The target was the exodeoxyribonuclease 7 small subunit from Methanosarcinales.

Target sequence: MNSDNDKDDINLEDALAELEDITNKIEEGDLSLDESLALFEQGIALTRLCSSKLETARQKIEKLVEDNKTEEMEIE

Starting antibody Fv, with heavy chain (HC) and light chain (LC) each numbered sequentially: VH: EVKLVESGGGLVQPGGSRKLSCAASGFTFELYGMAWVRQAPGKGPEWVAFIFFSGLLKYYADTVTGRFTISRENAKNTLYLEMSSLRSEDTAMYYCARRAGPGALGWGLDYWGQGTSVTVSS VL: DVVMTQTPLSLPVSLGDQASISCRSSQSVEEFLLINGLHWYLQKPGQSPKLLIYKASNRLSGVPDRFSGSGSGTDFTLKISRVEAEDLGVYFCSQTDFLSSTFGGGTKLEIK

Predicted complex (target, then binder):
């Protein structure tokens, strides 16, 4: 239970900033091919963590919308 | 040759503060995530903190959250651990460690320093 | 929280014997997701831990082929086919995800 929440603790804004930094290094870089591939793979991993957190947030928003629709119908 | 050298340990009283440093060389420091890992005498290692490439994204073990701060200066190839509100259970050898090579995912900690000892005792 | 349990705590052997060390995780290791993996470290006396096996079964460069790792899910094994004096020390397993690591308590490989 508690270990399943480690990804929920990631700060999305900071994660996106790290992704931007990785992208800038790859685009501007005089990096070797191996260095570029290493950054790219780490960016993919970070992207997956961000996507997981965004999906969790989307599900919460959809639940709130569903609850709001149910509440509105019950009032009438 | 990848080299990680920790410094800043020593004897400290409970409630005190200490800042550890780790000098990195032999690799492009800003391309790697870094970690602090500690090991109490006679026990297994305990991961303490992790920091991403630019130093913005950080994550801490529950045992140190709110008391320890990890940071890095990429221009100086240096990793830091600021420790405050120290307790006797923080007594350990503190290691600086690098995340393994390409794709750092699931590769573990491939290089460790020799450690710096922190003893919290009255 | 992930808990890593190693057995045995101490493993006395004679040189040339086969040694087998077990590691059990409280949560499944999902290596194909690129998020976490199971690793083995060796800590020789007076030294820091060193990575030996990554992602359950892959030997780091320079690790002799007498070391082999196996397992999946929650149960993992490190085997040493013919123990040599340089293999003595404490072995730790670790489950690592992108943000953190959890280590086992260790298995001391020592001479009878």
């Amino acid at each position: 239970m508690n270990s399943d929440n480690d990804k929920d603790d990631i700060n999305l804004e900071d994660a996106l900033a790290e992704l931007e930094d990785i992208t800038n290094k790859i685009e501007e870089g005089d990096l070797s091919l191996d260095e570029s591939l290493a950054l790219f793979e780490q960016g993919i991993a970070l992207t997956r963590l961000c996507s997981s957190k965004l999906e969790t947030a989307r599900q919460k928003i959809e639940k709130l919308v569903e609850d709001n629709k149910t509440e509105e119908m019950e009032i009438e | 040759e990848v080299k990680l050298v920790e410094s800043g340990g020593g004897l400290v009283q409970p409630g005190g503060s200490r800042k550890l440093s780790c000098a990195a060389s032999g690799f492009t420091f800003e391309l790697y995530g870094m970690a602090w890992v500690r090991q109490a005498p006679g026990k297994g290692p305990e991961w303490v903190a992790f920091i991403f490439f630019s130093g913005l994204l950080k994550y801490y073990a529950d045992t140190v959250t709110g008391r320890f701060t990890i940071s890095r200066e990429n221009a100086k190839n240096t990793l830091y651990l600021e420790m405050s509100s120290l307790r006797s259970e923080d007594t350990a050898m503190y290691y600086c460690a690098r995340r393994a090579g390409p794709g750092a995912l699931g590769w573990g900690l491939d290089y460790w320093g020799q450690g710096t000892s922190v003893t919290v005792s009255s | 929280d992930v808990v890593m349990t190693q057995t045995p705590l101490s493993l006395p052997v004679s040189l040339g014997d086969q040694a087998s060390i077990s590691c059990r995780s409280s949560q499944s290791v999902e290596e194909f997701l690129l998020i976490n993996g199971l690793h083995w470290y060796l800590q020789k006396p007076g030294q820091s831990p060193k990575l030996l096996i990554y992602k359950a079964s892959n030997r780091l460069s320079g690790v002799p082929d007498r070391f082999s790792g196996s397992g999946s899910g929650t149960d993992f094994t490190l085997k040493i086919s013919r123990v040599e004096a340089e293999d003595l020390g404490v072995y730790f397993c670790s489950q690592t995800d992108f943000l953190s690591s959890t280590f086992g308590g260790g298995t001391k490989l020592e001479i009878k």

All structures and outcomes below were computed, and none was checked by experiment.

## Variant 1: HC L57E

HC Leu57, in CDR-H2, lay against the target's Ile10, Ala15 and Glu18 and hydrogen-bonded to Glu18 through its backbone. With L57E, the binder was predicted to bind worse than the starting design, which remained the incumbent. The complex could not be modelled reliably. A carboxylate probably suited neither the nonpolar residues nor the like charge of Glu18.

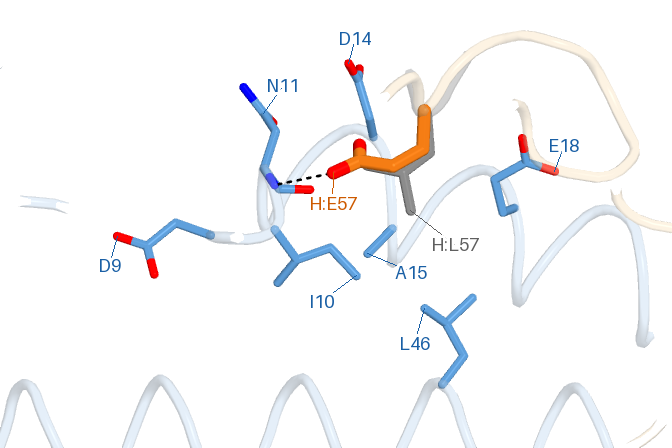
HC L57E near the target's Ile10, Ala15 and Glu18, with the old side chain gray, the new one orange and target residues blue. These views use one predicted model apiece and draw its polar contacts as dashes; the text follows the consensus of the predictions, so the two can differ.

## Variant 2: HC Y59F/P102G, LC F98R

HC Tyr59 and Pro102 only grazed the target's Asp9 and Glu41, respectively, while LC Phe98 in CDR-L3 rested on its Ala45, Leu46 and Leu49. Grafting these mutations onto the incumbent loosened its predicted grip, and they were dropped. No dependable pose emerged. Putting arginine on a hydrophobic helix face was a plausible cause, though it was not tested alone.

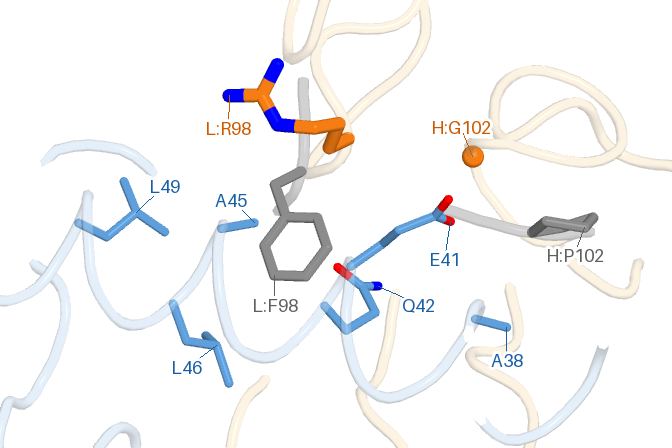
LC F98R and HC P102G near the target's Glu41, Ala45, Leu46 and Leu49.

## Variant 3: LC F32D

LC Phe32, in CDR-L1, had no lasting contact with the target. Versus the incumbent, F32D was predicted to bind better, and it was carried forward. Asp32 formed a salt bridge with the target's Arg48, the pose shifted, and LC Leu99 reached the target's Lys7. The gain likely came from replacing an idle ring with a complementary charge.

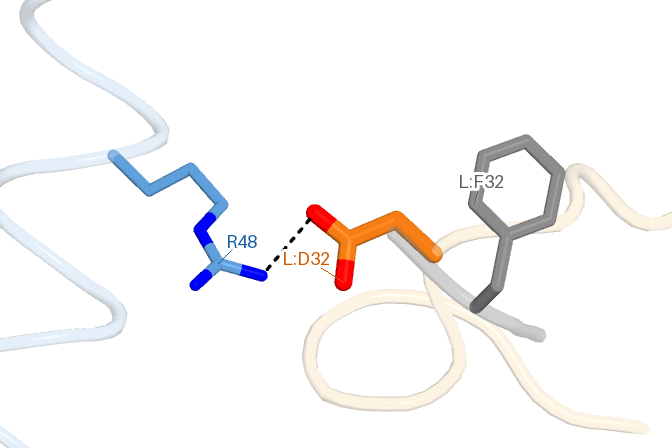
LC F32D and the target's Arg48, with the old binder overlaid on the new pose.

## Variant 4: LC I35L

LC Ile35 brushed the target's Lys7. Carrying I35L, the binder was expected to bind about as before, so the incumbent stayed. Leu35 met the target's Leu49, but LC Leu99 lost Lys7, and the two changes may have cancelled.

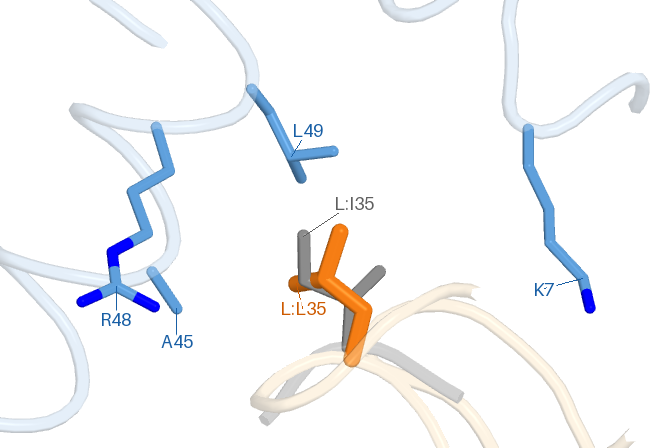
LC I35L near the target's Lys7 and Leu49.

## Variant 5: HC E30W

HC Glu30, in CDR-H1, made only slight contact with the target's Lys25. With E30W, the binder was predicted to bind about equally well, and the mutation was not kept. In a shifted pose, Trp30 covered the target's Lys25, Leu31 and Leu39, while LC Leu99 left Lys7. The broader nonpolar contact brought no evident net benefit.

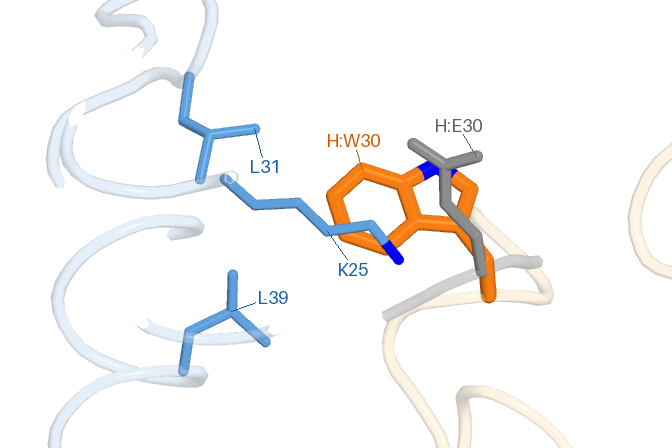
HC E30W near the target's Lys25, Leu31 and Leu39.

## Variant 6: HC S54A

HC Ser54 hydrogen-bonded to the target's Glu18 through both side chain and backbone, and lay against its Asp21. Adding S54A improved the predicted grip, making this the new incumbent. Ala54 kept the backbone bond and the Asp21 contact. The pose shifted, HC Phe53 gained a backbone bond to Glu18, and HC Tyr59 reached the target's Lys7. Losing the hydroxyl may have let the CDR-H2 backbone settle more closely around the carboxylate.

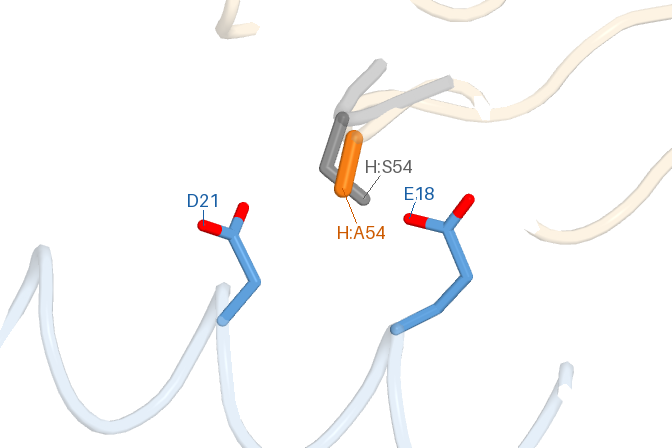
HC S54A beside the target's Glu18 and Asp21.

## Variant 7: HC F52S

HC Phe52 rested against the target's Glu18. Versus the incumbent, F52S had weaker predicted binding and was discarded. Ser52 hydrogen-bonded to Glu18, and HC Leu31 gained a backbone bond to the target's Gln42. However, HC Phe53 and Leu57 lost their backbone bonds to Glu18, as did HC Glu30 to the target's Lys25. The ring probably helped hold the loop in a way that a small polar group could not.

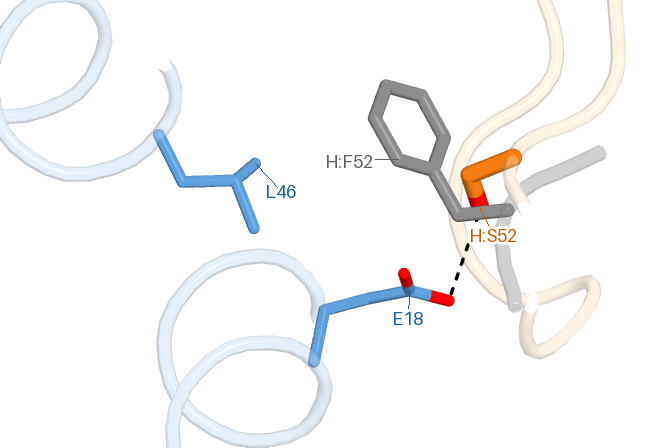
HC F52S near the target's Glu18 and Leu46.

## Variant 8: HC F53H

HC Phe53 contacted the target's Ile22 and Gln42 and bonded to Glu18 through its backbone. With F53H in place, the binder was expected to bind much as before, and the incumbent stood. His53 still touched Ile22 and hydrogen-bonded to the target's Glu18 and Asp21, while HC Tyr59 and LC Ser100 lost its Lys7. The site apparently accepted a polar ring as well as a nonpolar one.

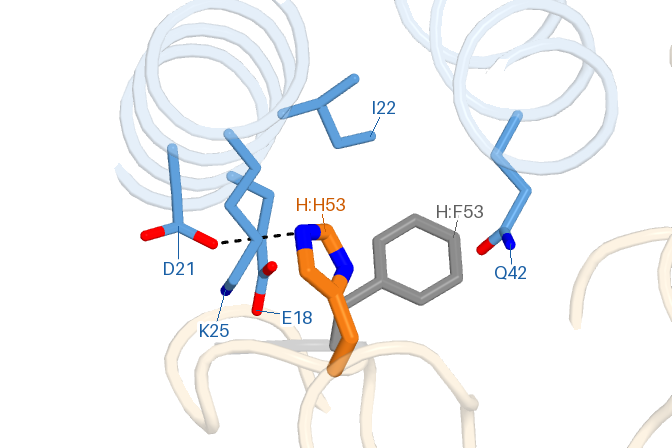
HC F53H among the target's Glu18, Asp21, Ile22 and Gln42.

## Variant 9: HC F52Y/G103E, LC L99S

HC Phe52 lay against the target's Glu18, HC Gly103 bonded to its Glu41 through the backbone, and LC Leu99 touched its Lys7, Ile10 and Leu49. With all three mutated, the binder was predicted to bind about equally well, so none was kept. Tyr52 held Glu18 and added the target's Leu46, Glu103 brought a like charge close to Glu41, and Ser99 had no stable contact. Gains may have masked losses, but the effects could not be separated.

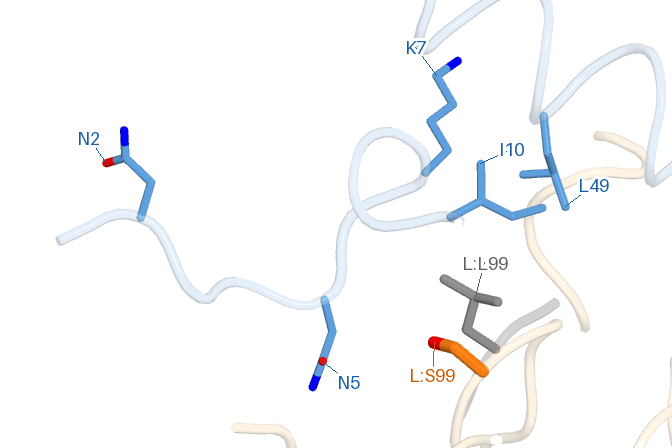
LC L99S near the target's Lys7, Ile10 and Leu49.

## Variant 10: HC P102T, LC L34Q/D97W

HC Pro102 in CDR-H3 leaned on the target's Glu41, LC Leu34 contacted its Arg48 and Leu49, and LC Asp97 grazed its Lys7. Grafting in this set tightened the predicted grip, and it became the incumbent. Thr102 hydrogen-bonded to Glu41, Gln34 only skimmed Arg48, and Trp97 met the target's Asn5. As the pose shifted, HC Phe52 and Phe53 reached the target's Ile22 and Leu39, respectively, though Phe53 lost its backbone bond to Glu18. This variant alone could not show which mutation helped.

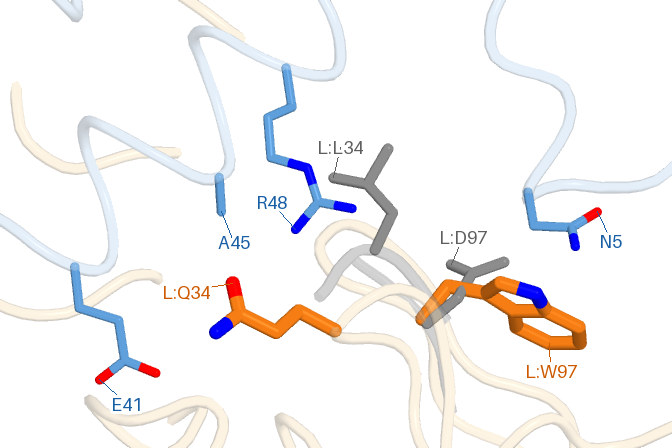
LC L34Q/D97W near the target's Asn5 and Arg48, with the old binder overlaid on the new pose.

## Variant 11: HC T102P

T102P restored proline where HC Thr102 had hydrogen-bonded to the target's Glu41. Versus the incumbent, it was predicted to bind worse, so threonine stayed. Pro102 touched Glu41 and Gln42 without that bond. HC Arg99 and Gly101 also lost their hydrogen bonds to the target's Gln42, and HC Trp107 left Glu41. This isolated a contribution from Thr102, which probably both donated to Glu41 and helped position CDR-H3.

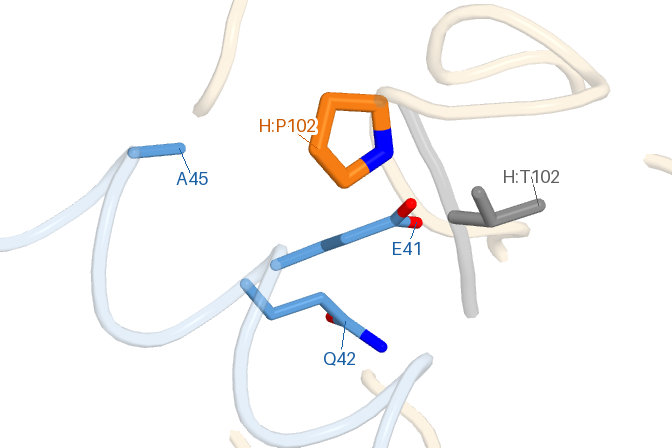
HC T102P near the target's Glu41, Gln42 and Ala45, with the old binder overlaid on the new pose.

## Variant 12: HC L56N

HC Leu56 contacted the target's Ala17 and Glu18, with a backbone bond to the latter. Carrying L56N, the binder was expected to bind as readily as before, and the incumbent was retained. Asn56 kept those interactions and added the target's Asp14. The backbone seemed to matter more here than a hydrophobic side chain.

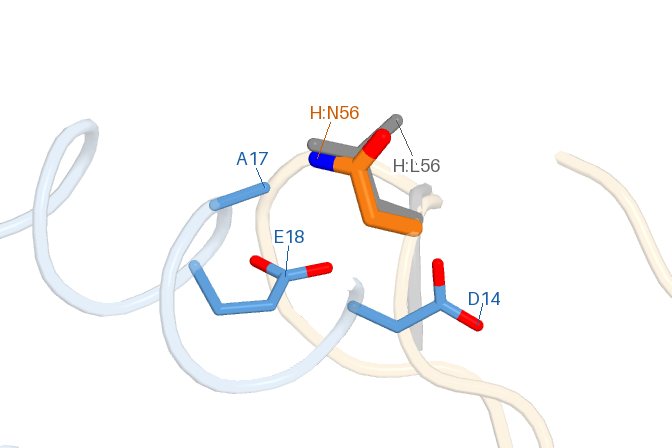
HC L56N beside the target's Asp14, Ala17 and Glu18.

## Variant 13: HC G101P

HC Gly101 hydrogen-bonded to the target's Gln42 through its backbone. With G101P, predicted binding was about the same, and the mutation was set aside. Pro101 kept the bond, presumably through its carbonyl, since proline has no amide hydrogen. HC Phe53 regained its backbone bond to the target's Glu18, without clear benefit.

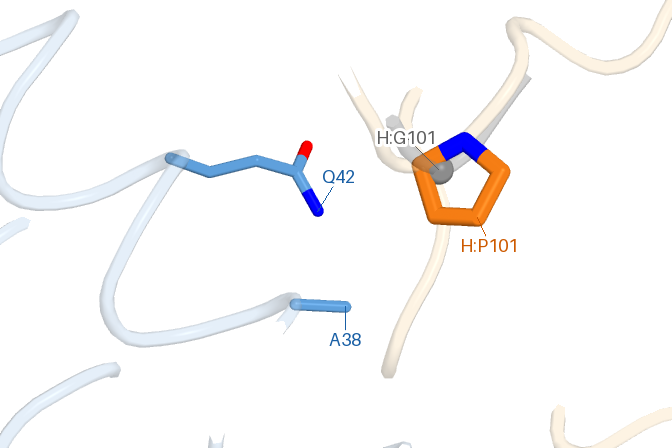
HC G101P near the target's Ala38 and Gln42.

## Variant 14: HC L31G/F52L/G55R

HC Leu31 sat against the target's Leu31, Glu35 and Leu39, and HC Phe52 against its Glu18, Ile22 and Leu46. HC Gly55 made a backbone bond to Glu18. Adding these mutations greatly loosened the predicted grip, and they were dropped. In a shifted pose, Gly31 only grazed the target's Leu39 and Gln42, Leu52 kept just Glu18, and Arg55 retained the backbone bond. HC Leu56 also lost its side-on contact with the target's Ala17 and Glu18. Shrinking two hydrophobic side chains together was a likely cause, though Arg55 may have contributed.

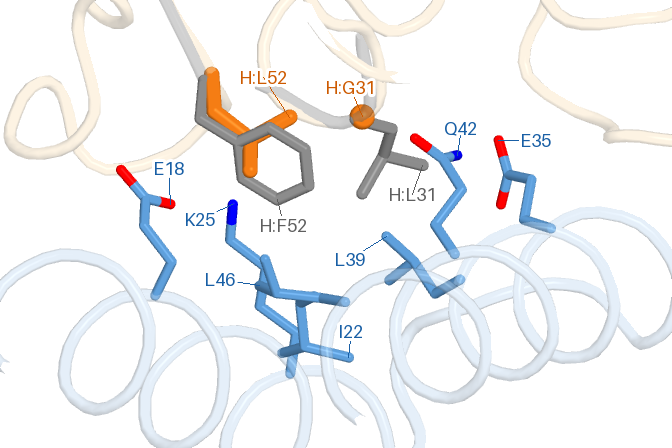
HC L31G/F52L near the target's Glu18, Ile22, Glu35, Leu39 and Leu46.

## Variant 15: HC L31I

L31I replaced the HC leucine that contacted the target's Leu31, Glu35 and Leu39. Versus the incumbent, it was predicted to bind about equally well and was not adopted. Ile31 kept those contacts and added a backbone bond to the target's Gln42. Either isomer seemed able to fill the site.

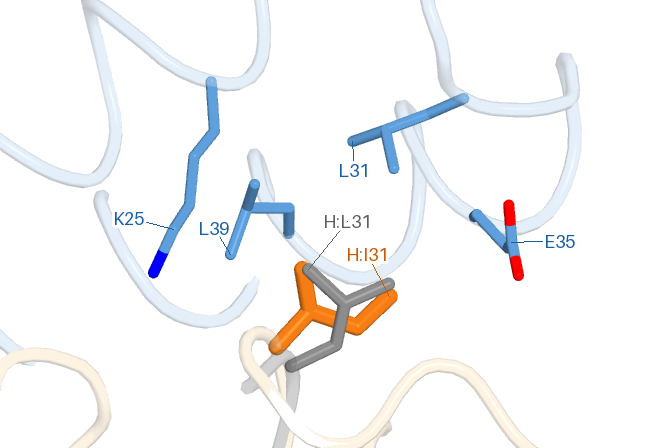
HC L31I near the target's Leu31, Glu35 and Leu39.

## Variant 16: HC L31I/G103F, LC L99I

HC Leu31 again started against the target's Leu31, Glu35 and Leu39. HC Gly103 bonded to its Glu41 through the backbone, and LC Leu99 touched its Ile10 and Leu49. With this set, the binder was expected to bind more readily, and it became the incumbent. Ile31 and Phe103 preserved the old contacts, while Ile99 kept only Leu49. HC Trp47, in the framework, and HC Tyr59 reached the target's Met1. HC Phe53 recovered its backbone bond to the target's Glu18, and HC Phe52 lost Ile22. Since L31I alone had been neutral, the gain probably involved G103F or L99I, but their own contacts did not explain it.

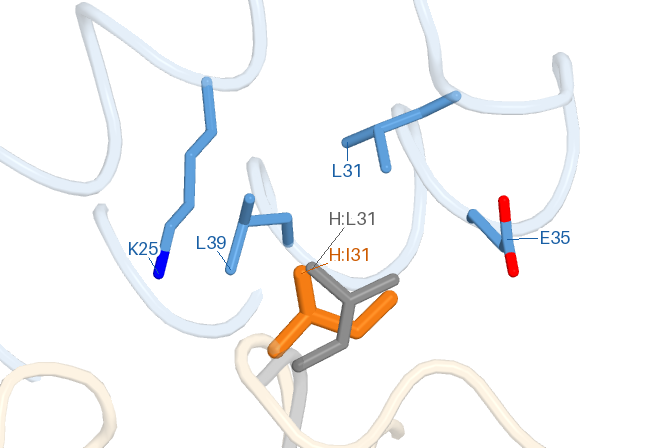
HC L31I near the target's Lys25, Leu31, Glu35 and Leu39.

## Variant 17: HC F52V, LC F98Y/S100A

HC Phe52 contacted the target's Glu18 and Leu46, LC Phe98 spanned its Gln42, Ala45, Leu46 and Leu49, and LC Ser100 brushed its N-terminal residues. With these mutations, the binder was predicted to bind worse, so the incumbent stood. Tyr98 gained a backbone bond to the target's Asp6 but left Gln42, and Ala100 only skimmed Asp6. Both Val52 and Tyr98 lost Leu46, a plausible reason for the decline, though no mutation was isolated.

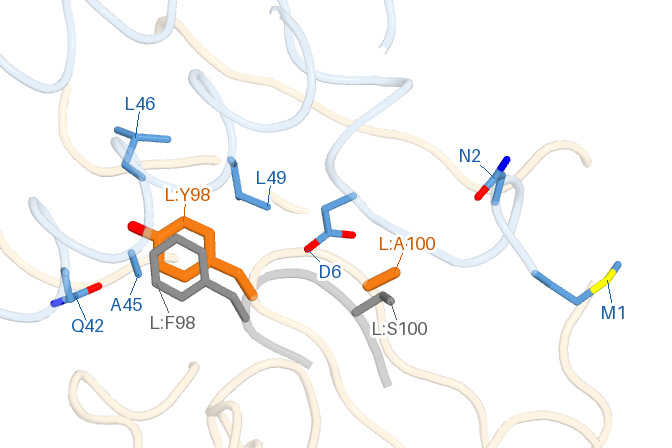
LC F98Y/S100A near the target's Asp6, Gln42, Ala45, Leu46 and Leu49.

## The final design

Variant 16 was the best overall, with a confidently modelled interface and far better predicted binding than the start. It carried HC L31I/S54A/P102T/G103F and LC F32D/L34Q/D97W/L99I.

Final sequence: VH: EVKLVESGGGLVQPGGSRKLSCAASGFTFEIYGMAWVRQAPGKGPEWVAFIFFAGLLKYYADTVTGRFTISRENAKNTLYLEMSSLRSEDTAMYYCARRAGTFALGWGLDYWGQGTSVTVSS VL: DVVMTQTPLSLPVSLGDQASISCRSSQSVEEDLQINGLHWYLQKPGQSPKLLIYKASNRLSGVPDRFSGSGSGTDFTLKISRVEAEDLGVYFCSQTWFISSTFGGGTKLEIK

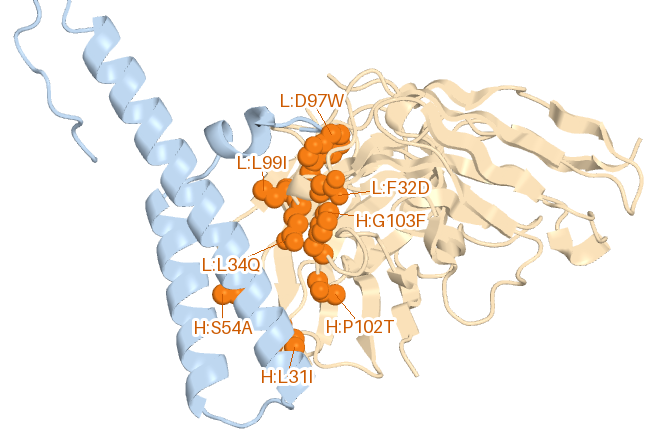
The final complex, with the target pale blue, the binder pale orange and side chains that differ from the start as orange spheres.

## What the predictions favored

The predictions favored a CDR-H2 backbone wrapped around the target's Glu18, using HC positions 53 to 57. Alanine was preferred to serine at 54 and leucine to glutamate at 57, while histidine at 53 and asparagine at 56 were tolerated. HC 52 appeared to need an aromatic ring, since every variant with a smaller residue there fared worse.

On the target's hydrophobic surfaces, the predictions favored leucine or isoleucine at HC 31, facing Leu31 and Leu39, and phenylalanine at LC 98, facing Ala45, Leu46 and Leu49. The target's Glu41 and Gln42 were best met by hydrogen bonds from CDR-H3, notably from threonine at HC 102. Aspartate at LC 32 helped when introduced, although its salt bridge to the target's Arg48 was not among the final contacts.

The changes to avoid were acid at HC 57, proline at HC 102, a small residue at HC 52 and, less certainly, glycine at HC 31 or arginine at LC 98. Contacts with the target's N-terminal residues came and went, and extra contacts alone often left predicted binding unchanged.